Shaping a nanobody against a Bacteroidota endonuclease domain

Our target is an endonuclease domain-containing protein from Bacteroidota. The site combines an exposed strand edge, hydrophobic patches and several basic side chains.

Target sequence: MNAYKRVLSFAREMRKNPTPAEKYFWGKVRNRQLDGKKFNRQFIMQHDEVMDVPHFFIADFYCHEHRLVVELDGGIHKQQADYDKIREEVLKEMGFSIIRFPNELVLGDWPTVERRLRSCWL

Starting nanobody: QVQLVESGGGSAQPGGSLRLSCAVSGSLSGLSSVGWFRQAPGKQRELVARIERSDDSTNYADSVKGRFTISRDNGWNTVYLQSNSLKPEDSAVYYCNVELLNEEELILQTYWGQGTQVTVSS

A model of the two together, with the target as the first chain:
């Protein structure tokens, strides 16, 4: 429980201070604007992997309908030292897909980002 | 907090059947899905079947389609995996997995059972 509260507090703080790319991405996908898909920002995923001690990671963005994690360069996933014990492989073993975008692509070529996101919901 | 207890594992001959059960107890507020995963020695854990709370839609691994059926009771207190036409490659530890989605805190919480062994003779 104490670890959960610390992770929650950290995620809330990061939501207050988005990067320019995070702000732009969120503005484009919030409120089901992209193909009616629901995205959440700074989304916490709890994973109980070792010795009944919960482990957490925070996705920059998450689309639950497609189990899709979106990570941006410089997002919270790169700053999550205390709880970044979960690797991409563990997320895949839990049934999540991951797509990554450079900040410059998000800010400079949204149509390409949009096209790549759409390719994830067959 | 949620507790999961798998049962129904054991030995079978090729072509046989087993019915796995996952007893789910605790608070089911925010229940989003229940799934069955399996892990053979030296292999990554993989999704076998998942059923969604919202619409009872199901998803199956290609390797089990047509042979395995996931179902649930009316209260979501027990979820079943009917495993027919068993093959030696189905031998694995089978895990029940529950996902709770808390939209207010933006967290997906996952819970795993301890697993039940399925062994199909070669």
């Amino acid at each position: 429980m104490n670890a959960y509260k610390r992770v929650l507090s950290f995620a809330r703080e990061m939501r207050k201070n988005p990067t320019p790319a995070e702000k732009y991405f969120w503005g484009k996908v919030r409120n089901r604007q992209l193909d009616g898909k629901k995205f959440n920002r700074q989304f916490i995923m709890q994973h109980d992997e070792v010795m009944d001690v919960p482990h957490f990671f925070i996705a920059d963005f998450y689309c639950h309908e497609h189990r899709l994690v979106v990570e941006l360069d410089g997002g919270i996933h790169k700053q999550q030292a205390d709880y970044d014990k979960i690797r991409e492989e563990v997320l895949k073993e839990m049934g999540f897909s991951i797509i990554r975008f450079p900040n410059e692509l998000v800010l400079g070529d949204w149509p390409t980002v949009e096209r790549r996101l759409r390719s994830c919901w067959l | 907090q949620v507790q999961l207890v798998e049962s129904g594992g054991g030995s079978a001959q090729p072509g046989g059947s087993l019915r796995l059960s996952c007893a789910v107890s605790g608070s089911l507020s925010g229940l989003s899905s229940v799934g069955w995963f399996r892990q053979a020695p030296g292999k990554q854990r993989e999704l076998v079947a998942r059923i969604e709370r919202s619409d009872d839609s199901t998803n199956y691994a290609d390797s089990v389609k047509g042979r395995f059926t996931i179902s649930r009771d009316n209260g979501w207190n027990t979820v079943y995996l009917q495993s027919n036409s068993l093959k030696p490659e189905d031998s694995a530890v089978y895990y029940c997995n529950v996902e709770l989605l808390n939209e207010e805190e933006l967290i997906l919480q996952t819970y795993w059972g301890q697993g039940t062994q399925v062994t199909v003779s070669s």

Every structure and outcome here is a computational prediction, untested by experiment. Numbering is sequential along each chain, with no antibody scheme.

In the binder's CDR3, L106 and L108 form backbone hydrogen bonds with the target strand carrying I44 and Q46. Binder E99 and E103 form salt bridges with target R67 and K38, respectively, while framework F37 rests on target M94. Each candidate is built from the best design so far, the incumbent, and its substitutions carry forward only if it wins.

Does S32R/E99R make a better or a worse binder? A far worse one, by prediction. In the incumbent, S32 hydrogen-bonds to target H64 and E99 pairs with target R67, but this candidate has no reliable pose. An arginine facing another arginine suggests repulsion, though either substitution could be responsible.

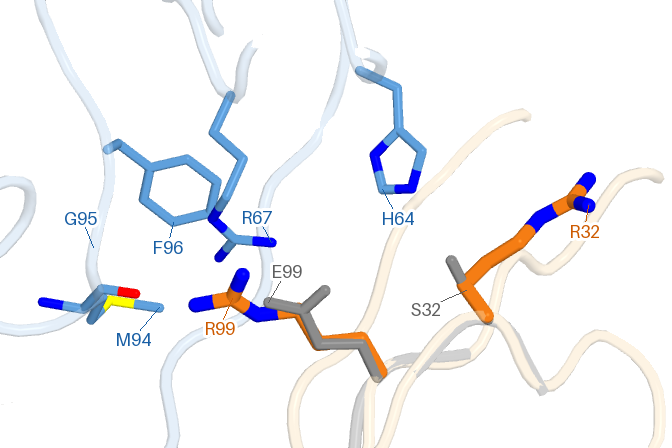
S32R/E99R overlaid on the incumbent's pose near target H64 and R67, with old side chains gray, new ones orange and target residues blue. Each close-up shows one of several predicted models, with close polar atoms joined by dashes; only those that persist from model to model count as bonds in the text.

Good or bad for binding: E99I/L106W/Y111L? Bad, the prediction says. Isoleucine cannot keep the salt bridge to target R67, and tryptophan may crowd the place L106 occupies against target R15, N40 and F43. Binder Y111 only grazes the target. With the new placement uncertain, these remain guesses.

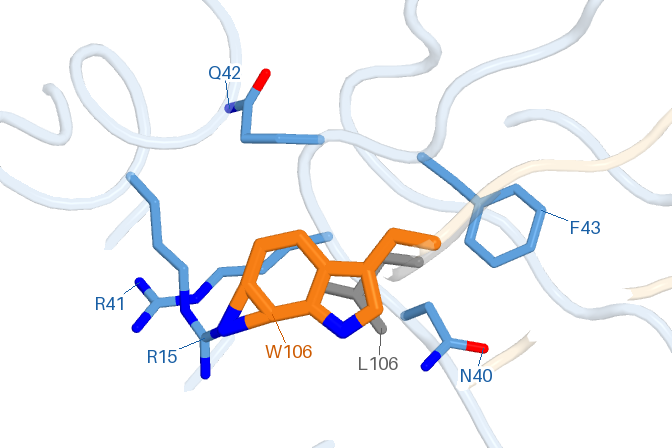
L106W beside target R15, N40 and F43.

If we introduce S32F/L108I, should we expect improvement? No, expect a decline. Phenylalanine lacks serine's hydroxyl for bonding to target H64, and isoleucine reshapes a side chain lying on target F43 and F96. No dependable structure emerges to show which matters.

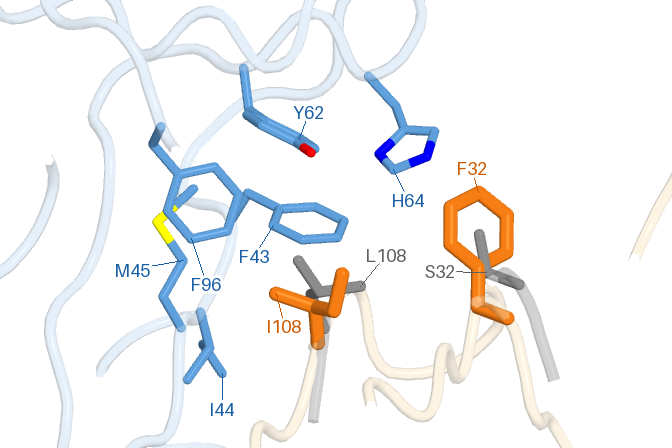
S32F/L108I near target F43, H64 and F96.

Is binding lost with L101E/Q109R? No, a gain is predicted, and this becomes the incumbent. Like the leucine before it, E101 lies against target F43, but it also hydrogen-bonds to target H64. The longer R109 keeps the bond to target Q46 and reaches target Y4. Elsewhere, binder R50 gains a bond to the backbone of target M94, and binder I107 meets target F56, so the benefit may be distributed.

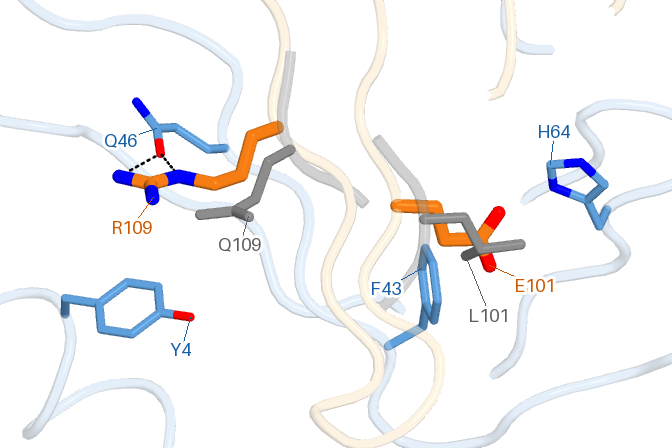
L101E/Q109R with target Y4, F43, Q46 and H64.

Which word fits the predicted binding of I107V/R109L, stronger or weaker? Neither; it is about equal, and the incumbent stays. The shorter V107 keeps target Y4 and I44 but loses F56, while L109 gives up the hydrogen bond to target Q46. Those contacts appear dispensable here.

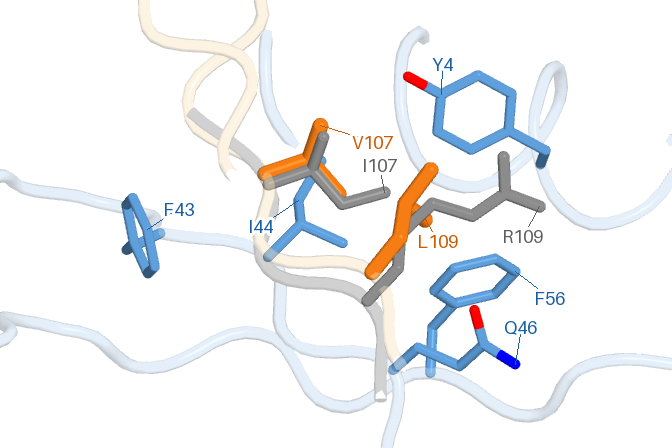
I107V/R109L beside target Y4, I44, Q46 and F56.

Should R50L/I107V go into affinity maturation? No; it is predicted to undermine binding badly, leaving no trustworthy pose. Since I107V was just tolerated, suspicion falls on R50L. Despite their like charges, binder R50 lies against target R67, and it donates a hydrogen bond to the backbone of target M94, which leucine's side chain cannot do.

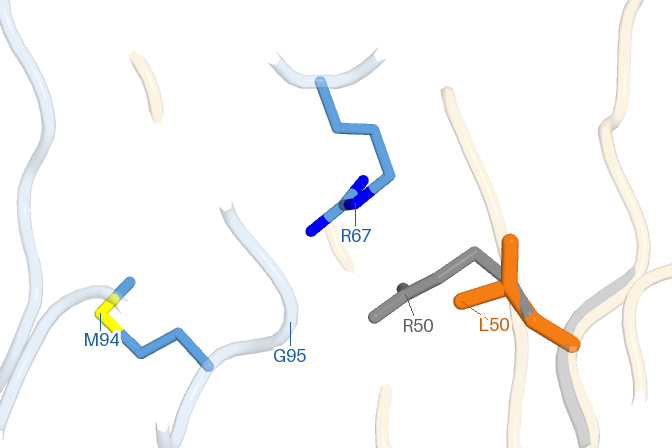
R50L overlaid on the incumbent's pose near target R67 and M94.

Would you call E52I/L106I/L108D a better or a worse binder? Far worse, as modelled, with no settled placement. Binder E52 has no steady contact to lose, and L106I is conservative. The likeliest trouble is aspartate, since burying a charge against target F43 and F96 is costly.

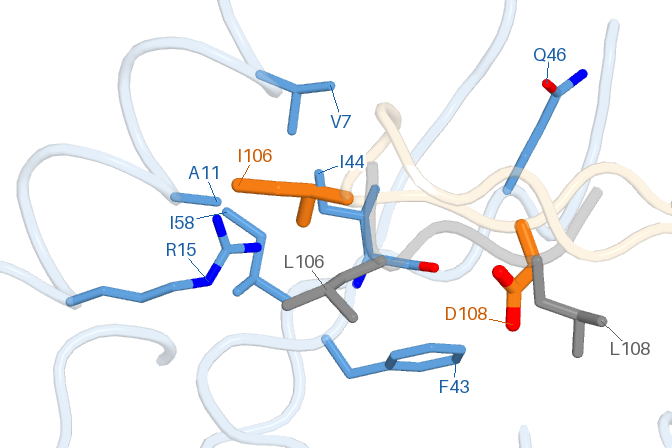
L106I/L108D overlaid on the incumbent's pose near target R15, F43 and I44.

Is R50E/I107M good or bad for binding? Very bad, by prediction. Glutamate might seem a natural partner for target R67, but it cannot donate arginine's hydrogen bond. Methionine also replaces the side chain resting on target Y4, I44 and F56. The pose is uncertain, and so is the cause.

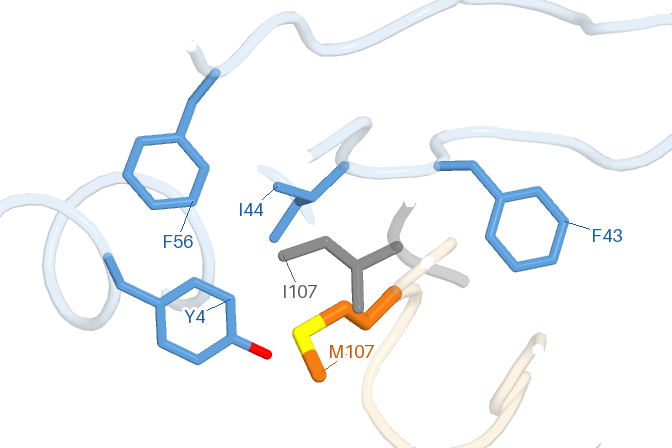
I107M beside target Y4, I44 and F56.

Should we expect improvement from R50E/E105P/R109V? No, expect a steep decline. The three outgoing residues hydrogen-bond to target M94, Y4 and Q46, respectively. Their replacements are poorly equipped for those jobs, which may explain why no convincing complex appears.

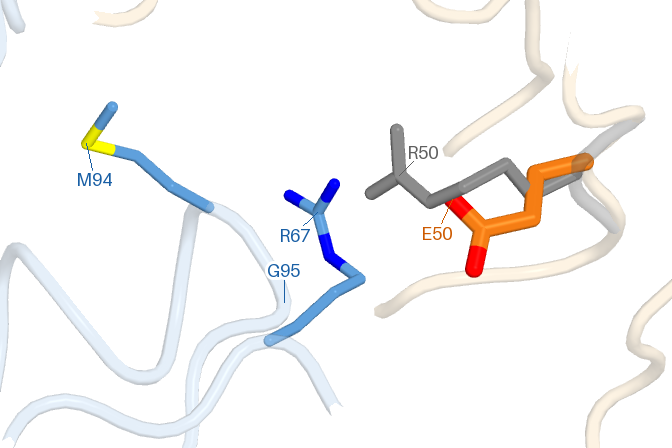
R50E overlaid on the incumbent's pose near target R67, M94 and G95.

Do we lose binding with L28I/E52M/L106P? No, predicted binding improves, and all three carry forward. Binder M52 reaches target H64, where glutamate had no steady contact, while position 28 still has no steady partner. P106 preserves leucine's packing and its backbone bond to target I44, presumably through the carbonyl. Binder E105 trades its bond to target Y4 for a salt bridge with target R12, and binder S32 replaces E101 in bonding to target H64. No single substitution can claim the gain.

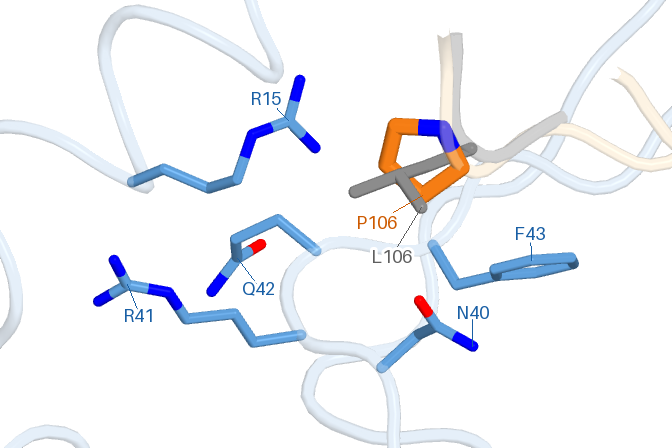
L106P against target R15, N40 and F43.

Stronger or weaker: what do you expect of R50W/E101S? Much weaker, as computed. Tryptophan still lies against target R67 but lacks the bond to target M94, and the small S101 gives up glutamate's packing on target H64. The binder's salt bridge to target R12 also goes, while new framework contacts suggest a shifted pose.

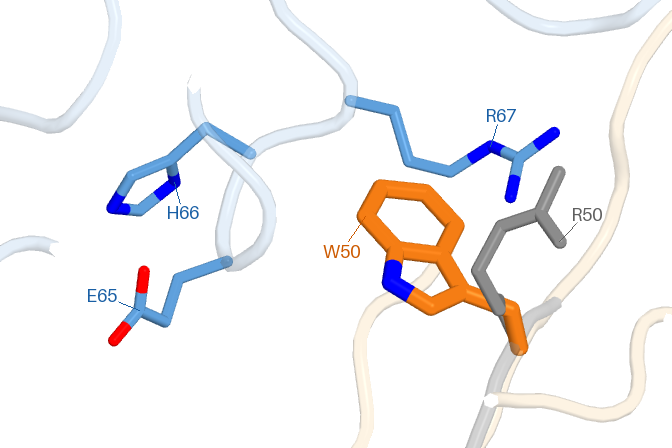
R50W near target E65, H66 and R67, with the incumbent overlaid on the new pose.

Does E101Y/P106Q belong in affinity maturation? Yes; it is predicted to boost binding and becomes the incumbent. Where glutamate leaned on target H64, Y101 covers target F43 as well and hydrogen-bonds to target N40. Q106 keeps proline's contacts and also bonds to that asparagine, while binder E103 gains a salt bridge with target K38. This patch seems to suit side chains that combine packing surface with a polar tip.

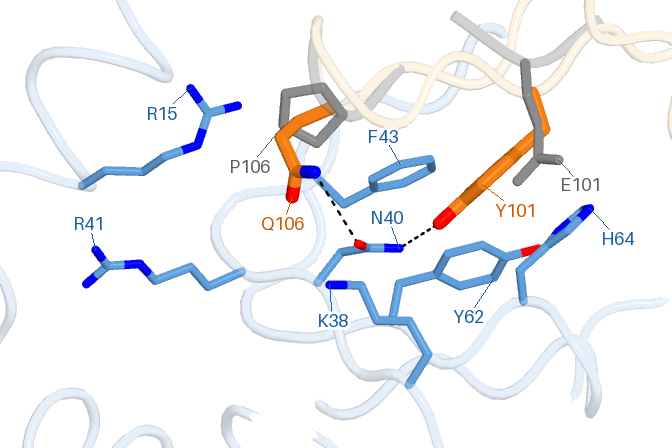
E101Y/P106Q among target K38, N40, F43 and H64.

Does S32V/Y101V give a better or a worse binder? A worse one, in the prediction. V32 still touches target H64 and V101 target F43, but their predecessors' hydrogen bonds to target H64 and N40 disappear. Binder L108 also loses target F96. Small hydrophobic groups seem insufficient for this pair.

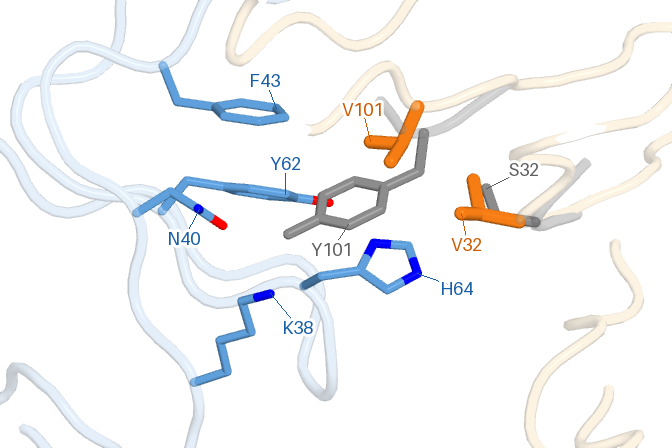
S32V/Y101V near target N40, F43 and H64.

Good or bad for binding: S33H/L108S? Very bad, as modelled, with no reliable placement. Binder S33 only brushes target R67, whereas L108 covers target F43 and F96. A small polar serine plausibly leaves those rings poorly covered, though histidine's bulk may contribute.

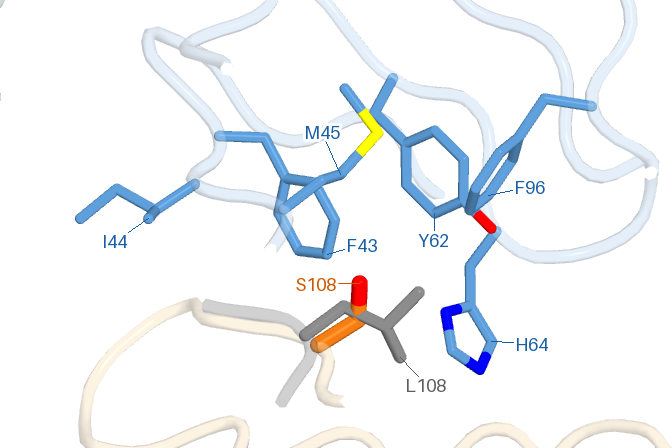
L108S beside target F43, Y62 and F96.

If we introduce S32G/T110Y, should the binder improve? No, expect a large decline. Y110 keeps the backbone bond to target Q46 and adds packing on target Q46 and M94. However, glycine abandons target H64, and binder R50 loses both target R67 and M94. New contacts apparently need not repay those lost elsewhere.

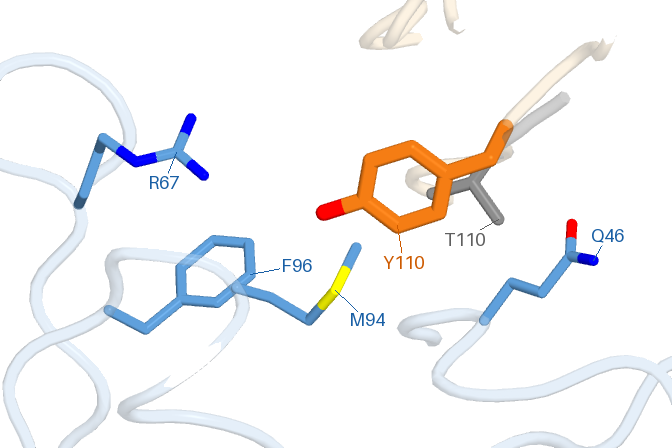
T110Y near target Q46, R67 and M94.

Is binding lost with I107M/L108I/T110V? Yes, predicted binding declines. M107 exchanges target F56 for target L8, I108 adds target Y62, and V110 adds packing on target Q46. These local contacts do not explain the decline, but binder S32 and F37 losing target H64 and M94 might.

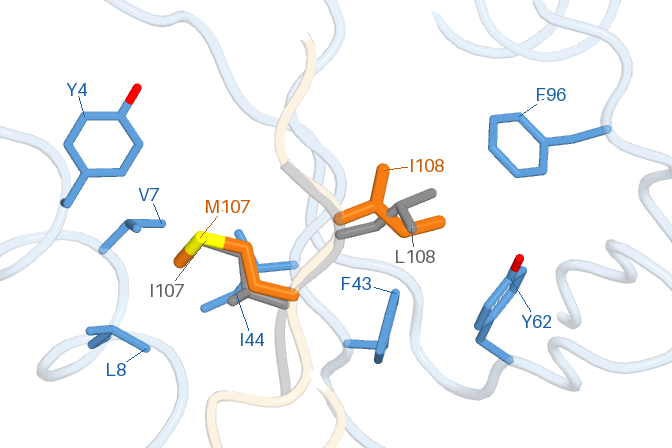
I107M/L108I among target Y4, L8, F43, Y62 and F96.

Which word suits M52L/E99L/I107M, stronger or weaker? Far weaker, by prediction. L52 settles against target R67 and M107 again reaches target L8. L99 finds target M94 and F96 but forfeits the salt bridge to target R67, and binder S32 and F37 again lose their partners. Extra hydrophobic contact seems a poor exchange.

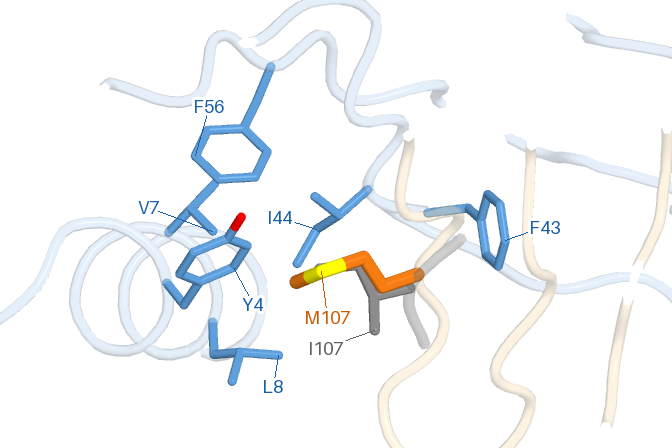
I107M near target Y4, L8 and I44.

Should S33P/E103Y/L108P go into affinity maturation? No; it is expected to undermine binding severely, and no dependable pose emerges. Tyrosine cannot form the salt bridge to target K38. Proline at binder 108 removes a backbone hydrogen-bond donor where the chain pairs with target I44 and Q46, and proline at 33 may distort CDR1.

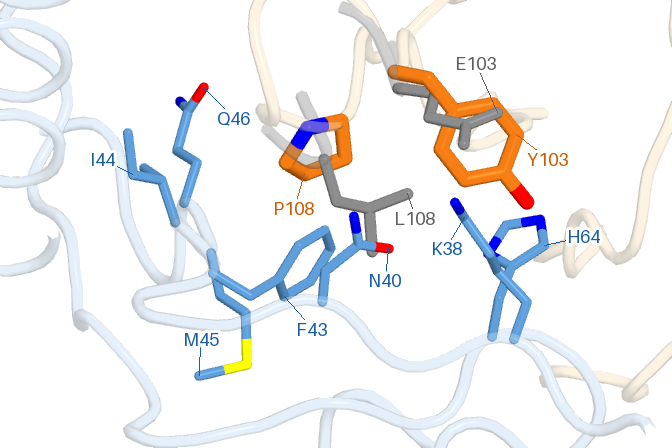
E103Y/L108P near target K38, I44 and Q46.

The best design overall carries L28I/E52M/L101Y/L106Q/Q109R relative to the start. It is predicted to be far better, with a confidently modelled interface.

Final sequence: QVQLVESGGGSAQPGGSLRLSCAVSGSISGLSSVGWFRQAPGKQRELVARIMRSDDSTNYADSVKGRFTISRDNGWNTVYLQSNSLKPEDSAVYYCNVELYNEEEQILRTYWGQGTQVTVSS

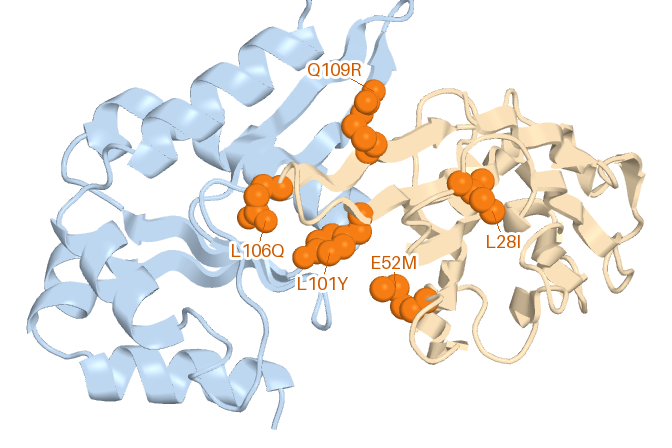
The final complex, with the target pale blue, the binder pale orange and side chains that differ from the start as orange spheres.

So what does this target want? The predictions favor a CDR3 whose backbone pairs with target I44 and Q46, with leucine at binder 108 covering target F43 and F96 and a hydrophobic residue at binder 107. Around target N40, they favor side chains that both pack and hydrogen-bond, as binder Y101 and Q106 do. Acids at binder 99, 103 and 105 meet target R67, K38 and R12. Binder S32 supplies a hydroxyl to target H64, and binder R50 bonds to the backbone of target M94, which framework F37 and W112 also contact. Binder position 109 appears more forgiving.

The predictions argue against charge, small polar groups or proline at binder 108, and against trading the polar anchors for hydrophobic bulk. Every candidate that replaces binder S32, R50, E99 or L108 fares worse, though always with other substitutions present, so the importance of each remains an inference.